# Replacements in a minibinder against the transcriptional regulator GltC

The target was the bacterial HTH-type transcriptional regulator GltC.

Target sequence: MIELYVLRQFAAFAEAGTLSEAAEILHLSQPALSRNMKKLEEDLGVTLFERKKNKLELNQNGTYVLDLARTLLEDADALAKKVQEFDRKNRTIRLGICAPAPLWTLTPLISQVYPHLSLQTEMESEELLLKHLIDDSYQLIALHEPPAGAEFFCKKCGTETLMFALPQGHRYAKRKNLTFAEMNGENMLLMPDIGFWAFVMDKMPDSRFLTQSDRFSFNELVQASSLPSFITDLSEKYRVTPPGRIYVPISDTEATVSYYLVCKKEKAKEFDELFRLL

Starting binder sequence: LTKQERNEIELVRLLAEQEKAFEEFERIFKEAGLDPNNEKVFDAFEVYLKENSRVKKLVKESERSPVVMEIIRQAREIFAKLAALLQAAADQ

The predicted pose of the binder on its target:
């Protein structure tokens, strides 16, 4: 039977050029290495070496076997890694999201139903979310529009309502509601990486938006400045929010969205318990 | 140099850029009469925030060594000065 460790010793001999050098690299006695090279010839049923003066060299068979052995050894080295990756994929739910809030609302439910699976999330456009659901990169996605097509199973999984967070003393602080147009031209603080909510910048083209990448620093700036910001009912519920702000609902239709949890229809049975909690 | 050592060297450089951006903001802000809606003030504020974000990002990618902890402390001190300026303008 051909042993992988013998093939490694053979490859090391081929690279080193002498039994003496190969044995030193391998931390073997030269007689032990020589025995294993003879064993390899016996197991293959052919000679792999020829003796020329005081030097052992690969013959034609040896050169051919070296090419084959390198491929086998590469596959053997990759085996554990490939199996670990396969196991990791089978024990991971990949959730694609169109905005931050579905992560906050869905994570507790997914953890409840699948306590032994890990959750990985990515935020992308709805077009890419659907594409990667179809190609199985994601098992679940959250959209703010119900998907078109019979190949999808979906269920509403929440709503989110956008509001202005105004400083006390702002000219509109006592309004019952506001539109994007009414606030257009106001410079604002904005959290980056808000997914589809980025459309608010297009609705307020005369406004400038200052971003802060870290929620703690964002909250400190909100407290320290007279600049308005956005908040949602879900961010208020699931995140730490700065005190002392007046929340004024945005009456534009686009400021309220419904979220839909989506899987491939053929996978709906696998996620049935999760969907029942929605 | 290790990744951590490279990060620490870069953080010293980035902190210097953040401090320079704050000093320029402070100068412009005071010249404009503490008006946060002035376009030059707003431009300088935006530059400071970008530099601050670069420092924070690299800190997040780094181990919390004494050098990194000192960078964090100095960055927080600059931010506190910024917050005080903004509060002073709001109190007018």
């Amino acid at each position: 039977m051909i042993e992988l460790y013998v093939l490694r010793q053979f490859a090391a001999f081929a690279e080193a050029g002498t039994l003496s050098e190969a044995a030193e690299i391998l931390h073997l006695s030269q007689p032990a290495l020589s025995r294993n090279m003879k064993k390899l010839e016996e197991d293959l049923g052919v000679t792999l070496f020829e003796r020329k003066k005081n030097k052992l060299e690969l013959n034609q068979n040896g050169t051919y076997v070296l090419d084959l052995a390198r491929t086998l050894l590469e596959d053997a080295d990759a085996l554990a890694k490939k199996v670990q990756e396969f196991d990791r994929k089978n024990r991971t739910i990949r959730l694609g999201i169109c905005a931050p809030a579905p992560l906050w609302t869905l994570t507790p439910l997914i953890s409840q139903v699948y306590p032994h699976l890990s959750l990985q999330t990515e935020m992308e456009s709805e077009e890419l979310l659907l594409k990667h659901l179809i190609d199985d990169s994601y098992q679940l996605i959250a959209l703010h529009e119900p998907p078109a097509g019979a190949e999808f199973f979906c269920k509403k999984c929440g709503t989110e309502t956008l509001m202005f967070a105004l400083p006390q003393g702002h000219r509109y602080a006592k309004r019952k509601n506001l539109t994007f147009a009414e606030m257009n031209g106001e410079n604002m603080l904005l959290m980056p990486d808000i997914g589809f909510w980025a459309f608010v910048m297009d609705k307020m083209p005369d406004s400038r938006f200052l971003t802060q990448s870290d929620r703690f620093s964002f909250n400190e700036l909100v407290q320290a400045s007279s600049l308005p910001s956005f908040i949602t009912d879900l961010s208020e519920k699931y995140r730490v929010t700065p005190p002392g702000r007046i929340y004024v609902p945005i009456s534009d239709t686009e400021a309220t969205v419904s979220y839909y949890l989506v899987c491939k229809k053929e996978k709906a049975k696998e996620f049935d318990e999760l969907f029942r909690l929605l | 140099l290790t990744k951590q050592e490279r990060n620490e060297i870069e953080l010293v450089r980035l902190l210097a850029e953040q401090e320079k951006a704050f000093e320029e903001f402070e100068r412009i802000f005071k010249e404009a009469g503490l008006d946060p809606n002035n376009e030059k003030v707003f431009d300088a504020f935006e530059v400071y925030l970008k530099e601050n974000s670069r420092v924070k990002k690299l800190v997040k990618e780094s181990e919390r060594s004494p050098v990194v902890m000192e960078i964090i402390r100095q960055a927080r001190e600059i931010f506190a000065k910024l917050a005080a300026l903004l509060q002073a303008a709001a109190d007018q």

All structures and effects on binding described here were computed, so they are presumably reasonable guesses rather than measurements.

## Variant 1: P36I

The replacement P36I, in a binder loop, made predicted binding stronger. Proline had only grazed the target's S226, whereas isoleucine rested against its L227, probably a better match for a branched, nonpolar side chain. The binder's N37 also gained a hydrogen bond to target N187, although binder E39 lost its salt bridge to target R208. This variant became the template, the best design so far and the basis for further replacements.

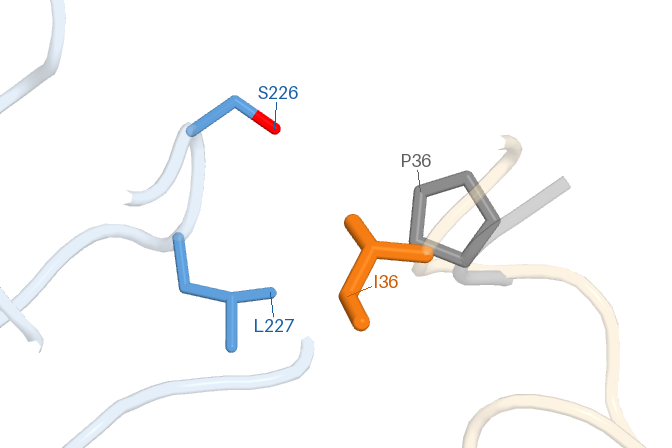
P36I beside target S226 and L227, with the old side chain in gray, the new one in orange and the target's residues in blue. The close-ups each come from a single predicted structure, whose polar contacts are dashed; the description keeps to bonds found in a majority of the models.

## Variant 2: F79H

With F79H, in binder helix 3, the design ranked lower than the template. Phenylalanine had lain against S217, E220 and L221 on a target helix. Histidine kept S217 and E220 but lost L221, and the hydrogen bond from binder N37 to target N187 disappeared. A smaller, more polar ring was probably a poorer partner for leucine, and F79 was retained.

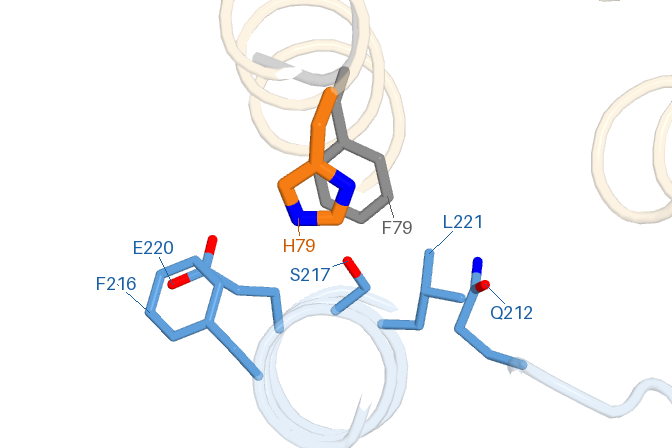
F79H with target Q212, F216, S217, E220 and L221.

## Variant 3: L82P

L82P, also in binder helix 3, ranked far worse and was discarded. Leucine had made only marginal contact with target L221, yet the proline variant could not be placed reliably on the target. Proline lacks the backbone amide hydrogen that a helix needs, so it may have distorted the segment carrying the binder's F79 and L86.

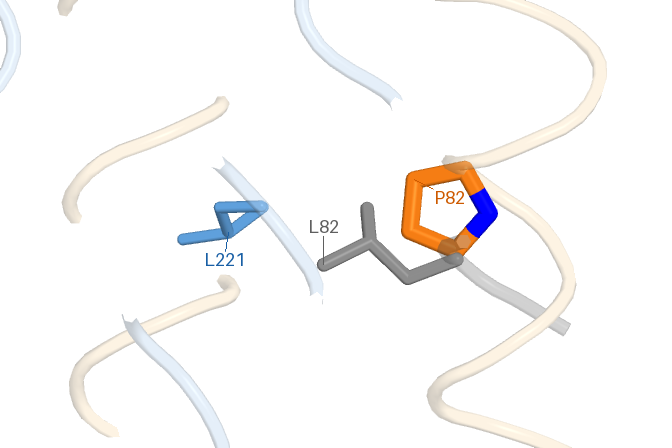
L82P shown with the target's L221.

## Variant 4: F42H

Predicted affinity was far lower after F42H, in binder helix 2. Phenylalanine had nestled among target N187, R208, L210 and L227. No trustworthy bound arrangement emerged for histidine, so the contacts could not be compared. One plausible reading is that its polar nitrogens were costly to bury beside the target's leucines. The template stayed as it was.

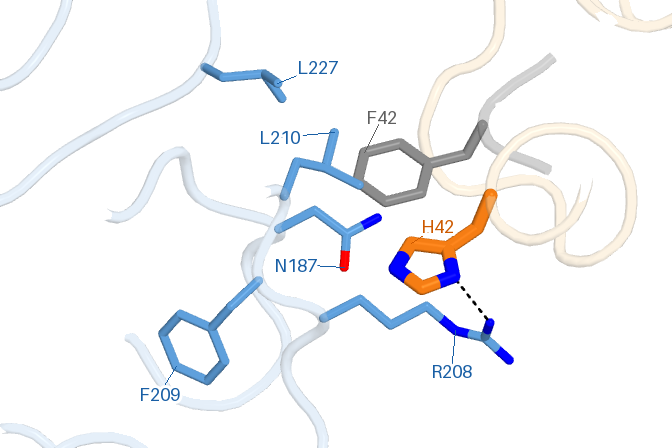
F42H with target N187, R208, F209, L210 and L227.

## Variant 5: I36M

Back in the binder loop, I36M was inferior to the template by the score. Methionine touched target L227 just as isoleucine had, but binder N37 lost its hydrogen bond to target N187. The stiffer, branched isoleucine may have held the loop in a more useful position than flexible methionine could. I36 was kept.

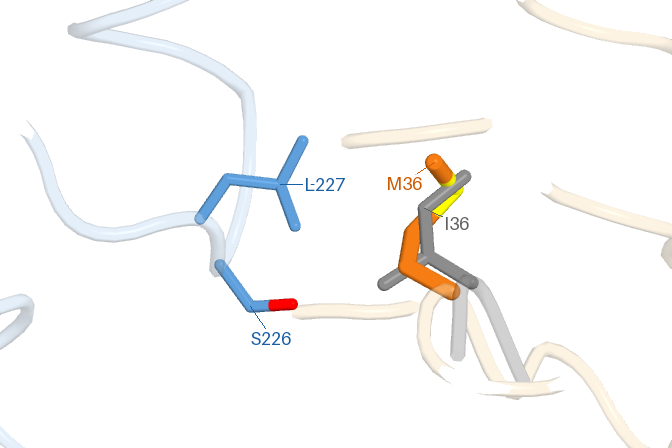
I36M alongside the target's S226 and L227.

## Variant 6: F42L

F42L, in binder helix 2, made predicted binding far stronger. Leucine stayed against target N187 and R208 but gave up the ring's contacts with L210 and L227. Binder E39 regained its salt bridge to target R208, while binder L49 lost touch with target L221.

Given the histidine result, the position seemed to prefer a side chain that was both compact and nonpolar, perhaps because it let the helix settle around target R208. The contacts alone did not explain the size of the gain. The template now carried P36I/F42L.

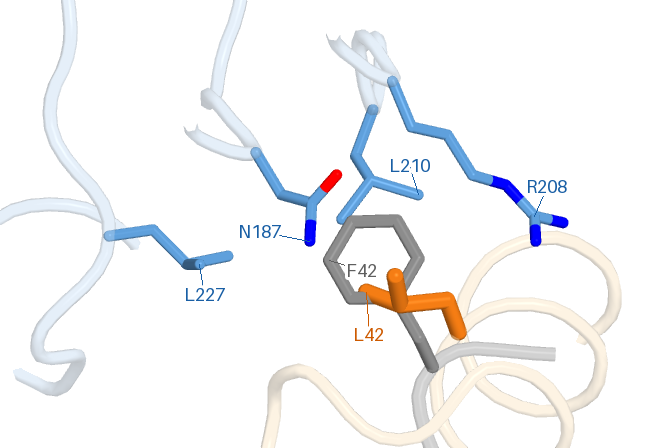
F42L with target N187, R208, L210 and L227.

## Variant 7: E46H

The variant carrying E46H, one turn along binder helix 2, ranked far lower. Glutamate had formed a salt bridge with R208 and leaned on L210, both in a target strand. Histidine scarcely reached either. Losing a negative charge beside the arginine was the likely cost, and E46 stayed.

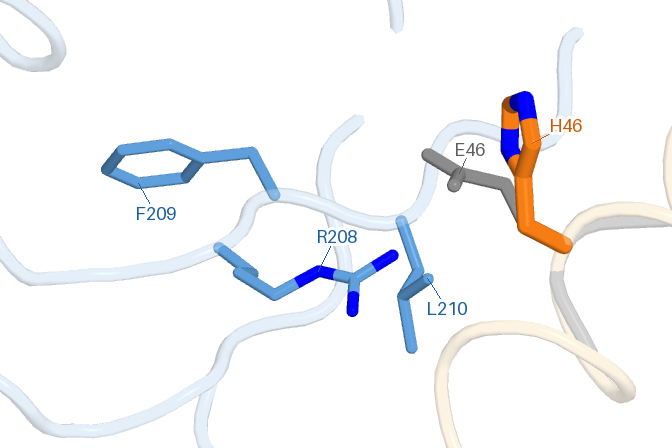
E46H next to target R208, F209 and L210.

## Variant 8: F45M

F45M, in binder helix 2, left predicted affinity about the same. Methionine took over phenylalanine's contact with target L210, while binder L49 traded target L210 for L221. A flexible nonpolar chain apparently covered this leucine patch about as well as a ring. With no clear gain, the template kept F45.

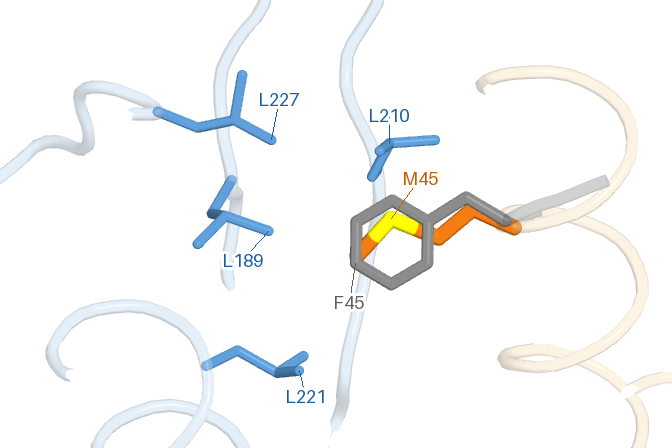
F45M with the target's L189, L210, L221 and L227.

## Variant 9: E39Q

Predicted binding was weaker with E39Q, near the start of binder helix 2. The salt bridge to target R208 became a hydrogen bond. Because glutamine has nearly the shape of glutamate but is neutral, the comparison suggested that the charge itself contributed. The replacement was dropped.

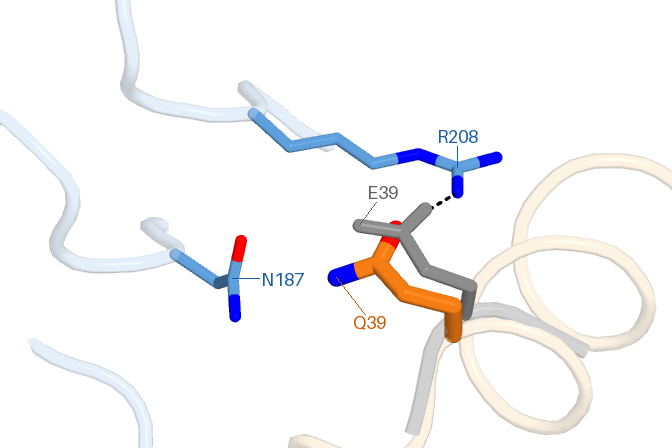
E39Q beside target N187 and R208.

## Variant 10: D43K

D43K, a charge reversal in binder helix 2, was far inferior by the score. Aspartate had made a salt bridge with target R208, which lysine only brushed and probably repelled. Farther along the helix, binder L49 lost contact with target L210, and binder N52 lost its hydrogen bond to target Q212. D43 remained in the template.

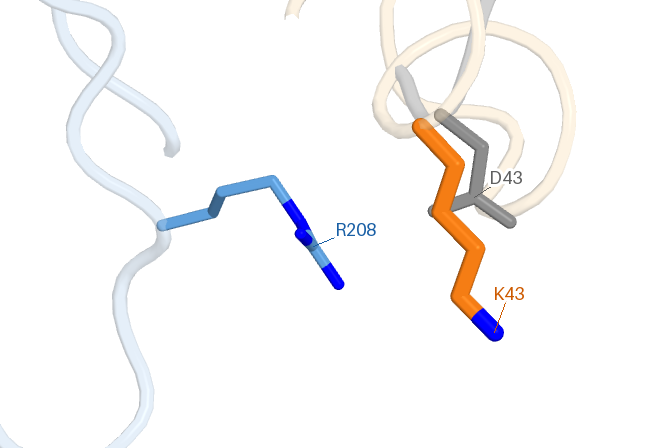
D43K shown with the target's R208.

## Variant 11: K56F

With K56F, toward the end of binder helix 2, the design ranked higher. Lysine had formed a salt bridge with target D214 and a hydrogen bond to target S217, whereas phenylalanine simply lay against D214. Elsewhere, binder L49 gained a backbone hydrogen bond to target Q212 and contact with L221, and binder N52 gained a hydrogen bond to target S217. Binder E46 lost its contact with target L210.

The new contacts along the helix may have outweighed the lost salt bridge, an interaction often worth little when exposed to water. The template became P36I/F42L/K56F.

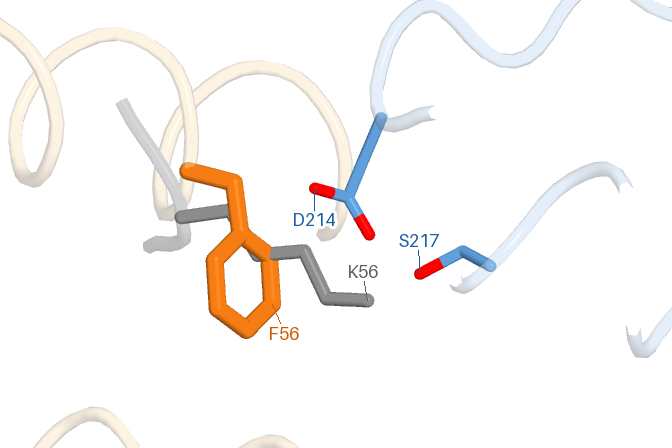
K56F alongside target D214 and S217.

## Variant 12: R76F

R76F, in binder helix 3, lowered predicted affinity. Arginine had both paired with target D214 and rested on target F216, and phenylalanine preserved only the F216 contact. Binder L49 lost its backbone hydrogen bond to target Q212 and its contact with L221, while binder S53 lost its hydrogen bond to the backbone of target S213. With the binder's K56 already gone, R76 may have mattered as the remaining charge partner for D214. It was retained.

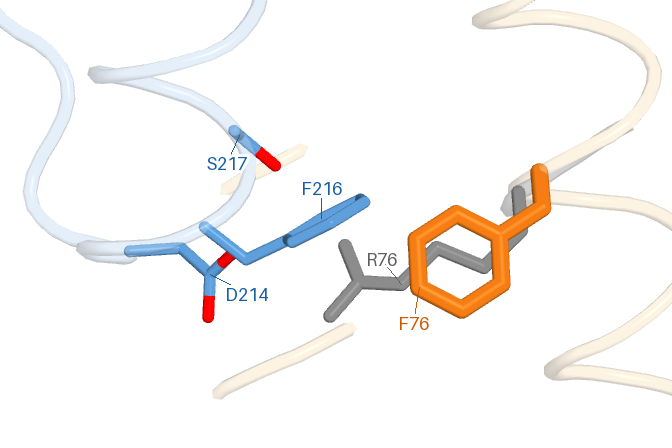
R76F with target D214, F216 and S217.

## Variant 13: F45M

Tried on the template that now carried F56, F45M again ranked about level. In this background, phenylalanine reached from binder helix 2 to target L210 and L221, and methionine reached only L210. Binder E46 picked up contact with target L210 as binder L49 lost it. These shifts apparently had little net effect, and F45 stayed.

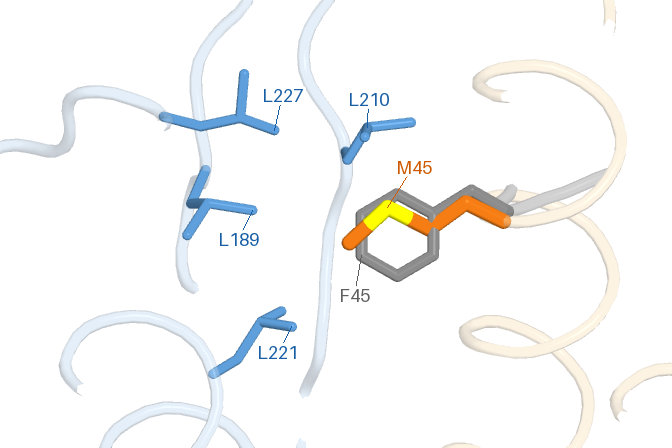
F45M amid target L189, L210, L221 and L227.

## Variant 14: L86E

Predicted binding became far weaker with L86E, late in binder helix 3. Leucine had sat against A224 and S225, where a target helix gives way to a loop. The glutamate variant yielded no dependable model of the complex. Burying a charge against these small, neutral residues would probably have been costly, with nothing to make up for the water it shed. L86 was kept.

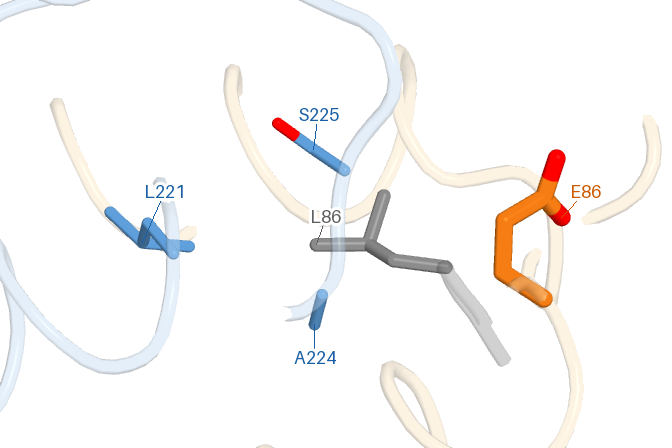
L86E, with the variant laid onto the earlier design's pose, beside target L221, A224 and S225.

## Variant 15: F45Y

F45Y, in binder helix 2, ranked far worse. Tyrosine kept phenylalanine's contacts with target L210 and L221 and added L189. Binder E46 gained contact with target L210, while binder L86 lost target S225.

These contacts did not account for so large a drop. Since phenylalanine and methionine were both tolerated, a reasonable inference is that tyrosine's hydroxyl sat among leucines without a hydrogen-bond partner. The replacement was not carried forward.

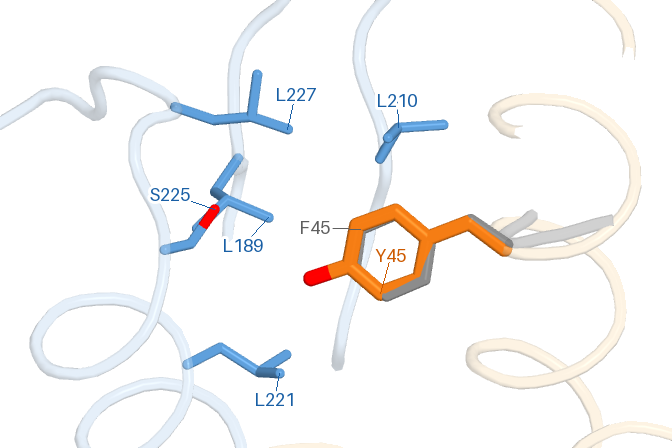
F45Y with target L189, L210, L221, S225 and L227.

## The final design: P36I/F42L/K56F

The best design overall was variant 11, carrying P36I/F42L/K56F. It ranked far better than the starting binder, and its interface was predicted with confidence.

Final binder sequence: LTKQERNEIELVRLLAEQEKAFEEFERIFKEAGLDINNEKVLDAFEVYLKENSRVFKLVKESERSPVVMEIIRQAREIFAKLAALLQAAADQ

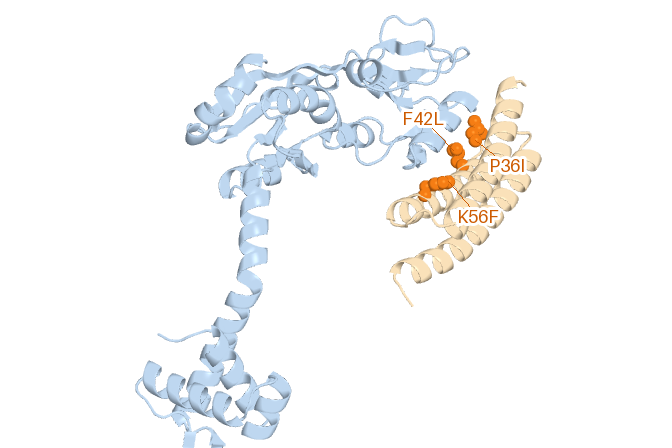
The whole final complex, with the target in pale blue, the binder in pale orange and the side chains that differ from the start as orange spheres.

## What this target wanted from a binder

The predictions favored acidic side chains around the target's R208, supplied by binder E39, D43 and E46. Neutralizing position 39 ranked lower, and lysine at 43 or histidine at 46 ranked far lower. Near the target's D214, they favored arginine at binder position 76 but phenylalanine over lysine at 56, so salt bridges were not equally worth keeping.

Along the target's L210, L221 and L227, the predictions favored nonpolar binder side chains of suitable shape: isoleucine at 36, leucine at 42, phenylalanine or methionine at 45, and phenylalanine at 79. Binder L86 extended this surface to target A224 and S225. The binder's N37, L49, N52, S53 and Q87 added hydrogen bonds in the final model, although no variant tested them.

The predictions argued against polar or charged groups at binder positions 42, 45, 79 and 86, even when, as with Y45, the side chain touched more of the target. They also disfavored proline within helix 3 at position 82, where the original side chain had hardly met the target at all.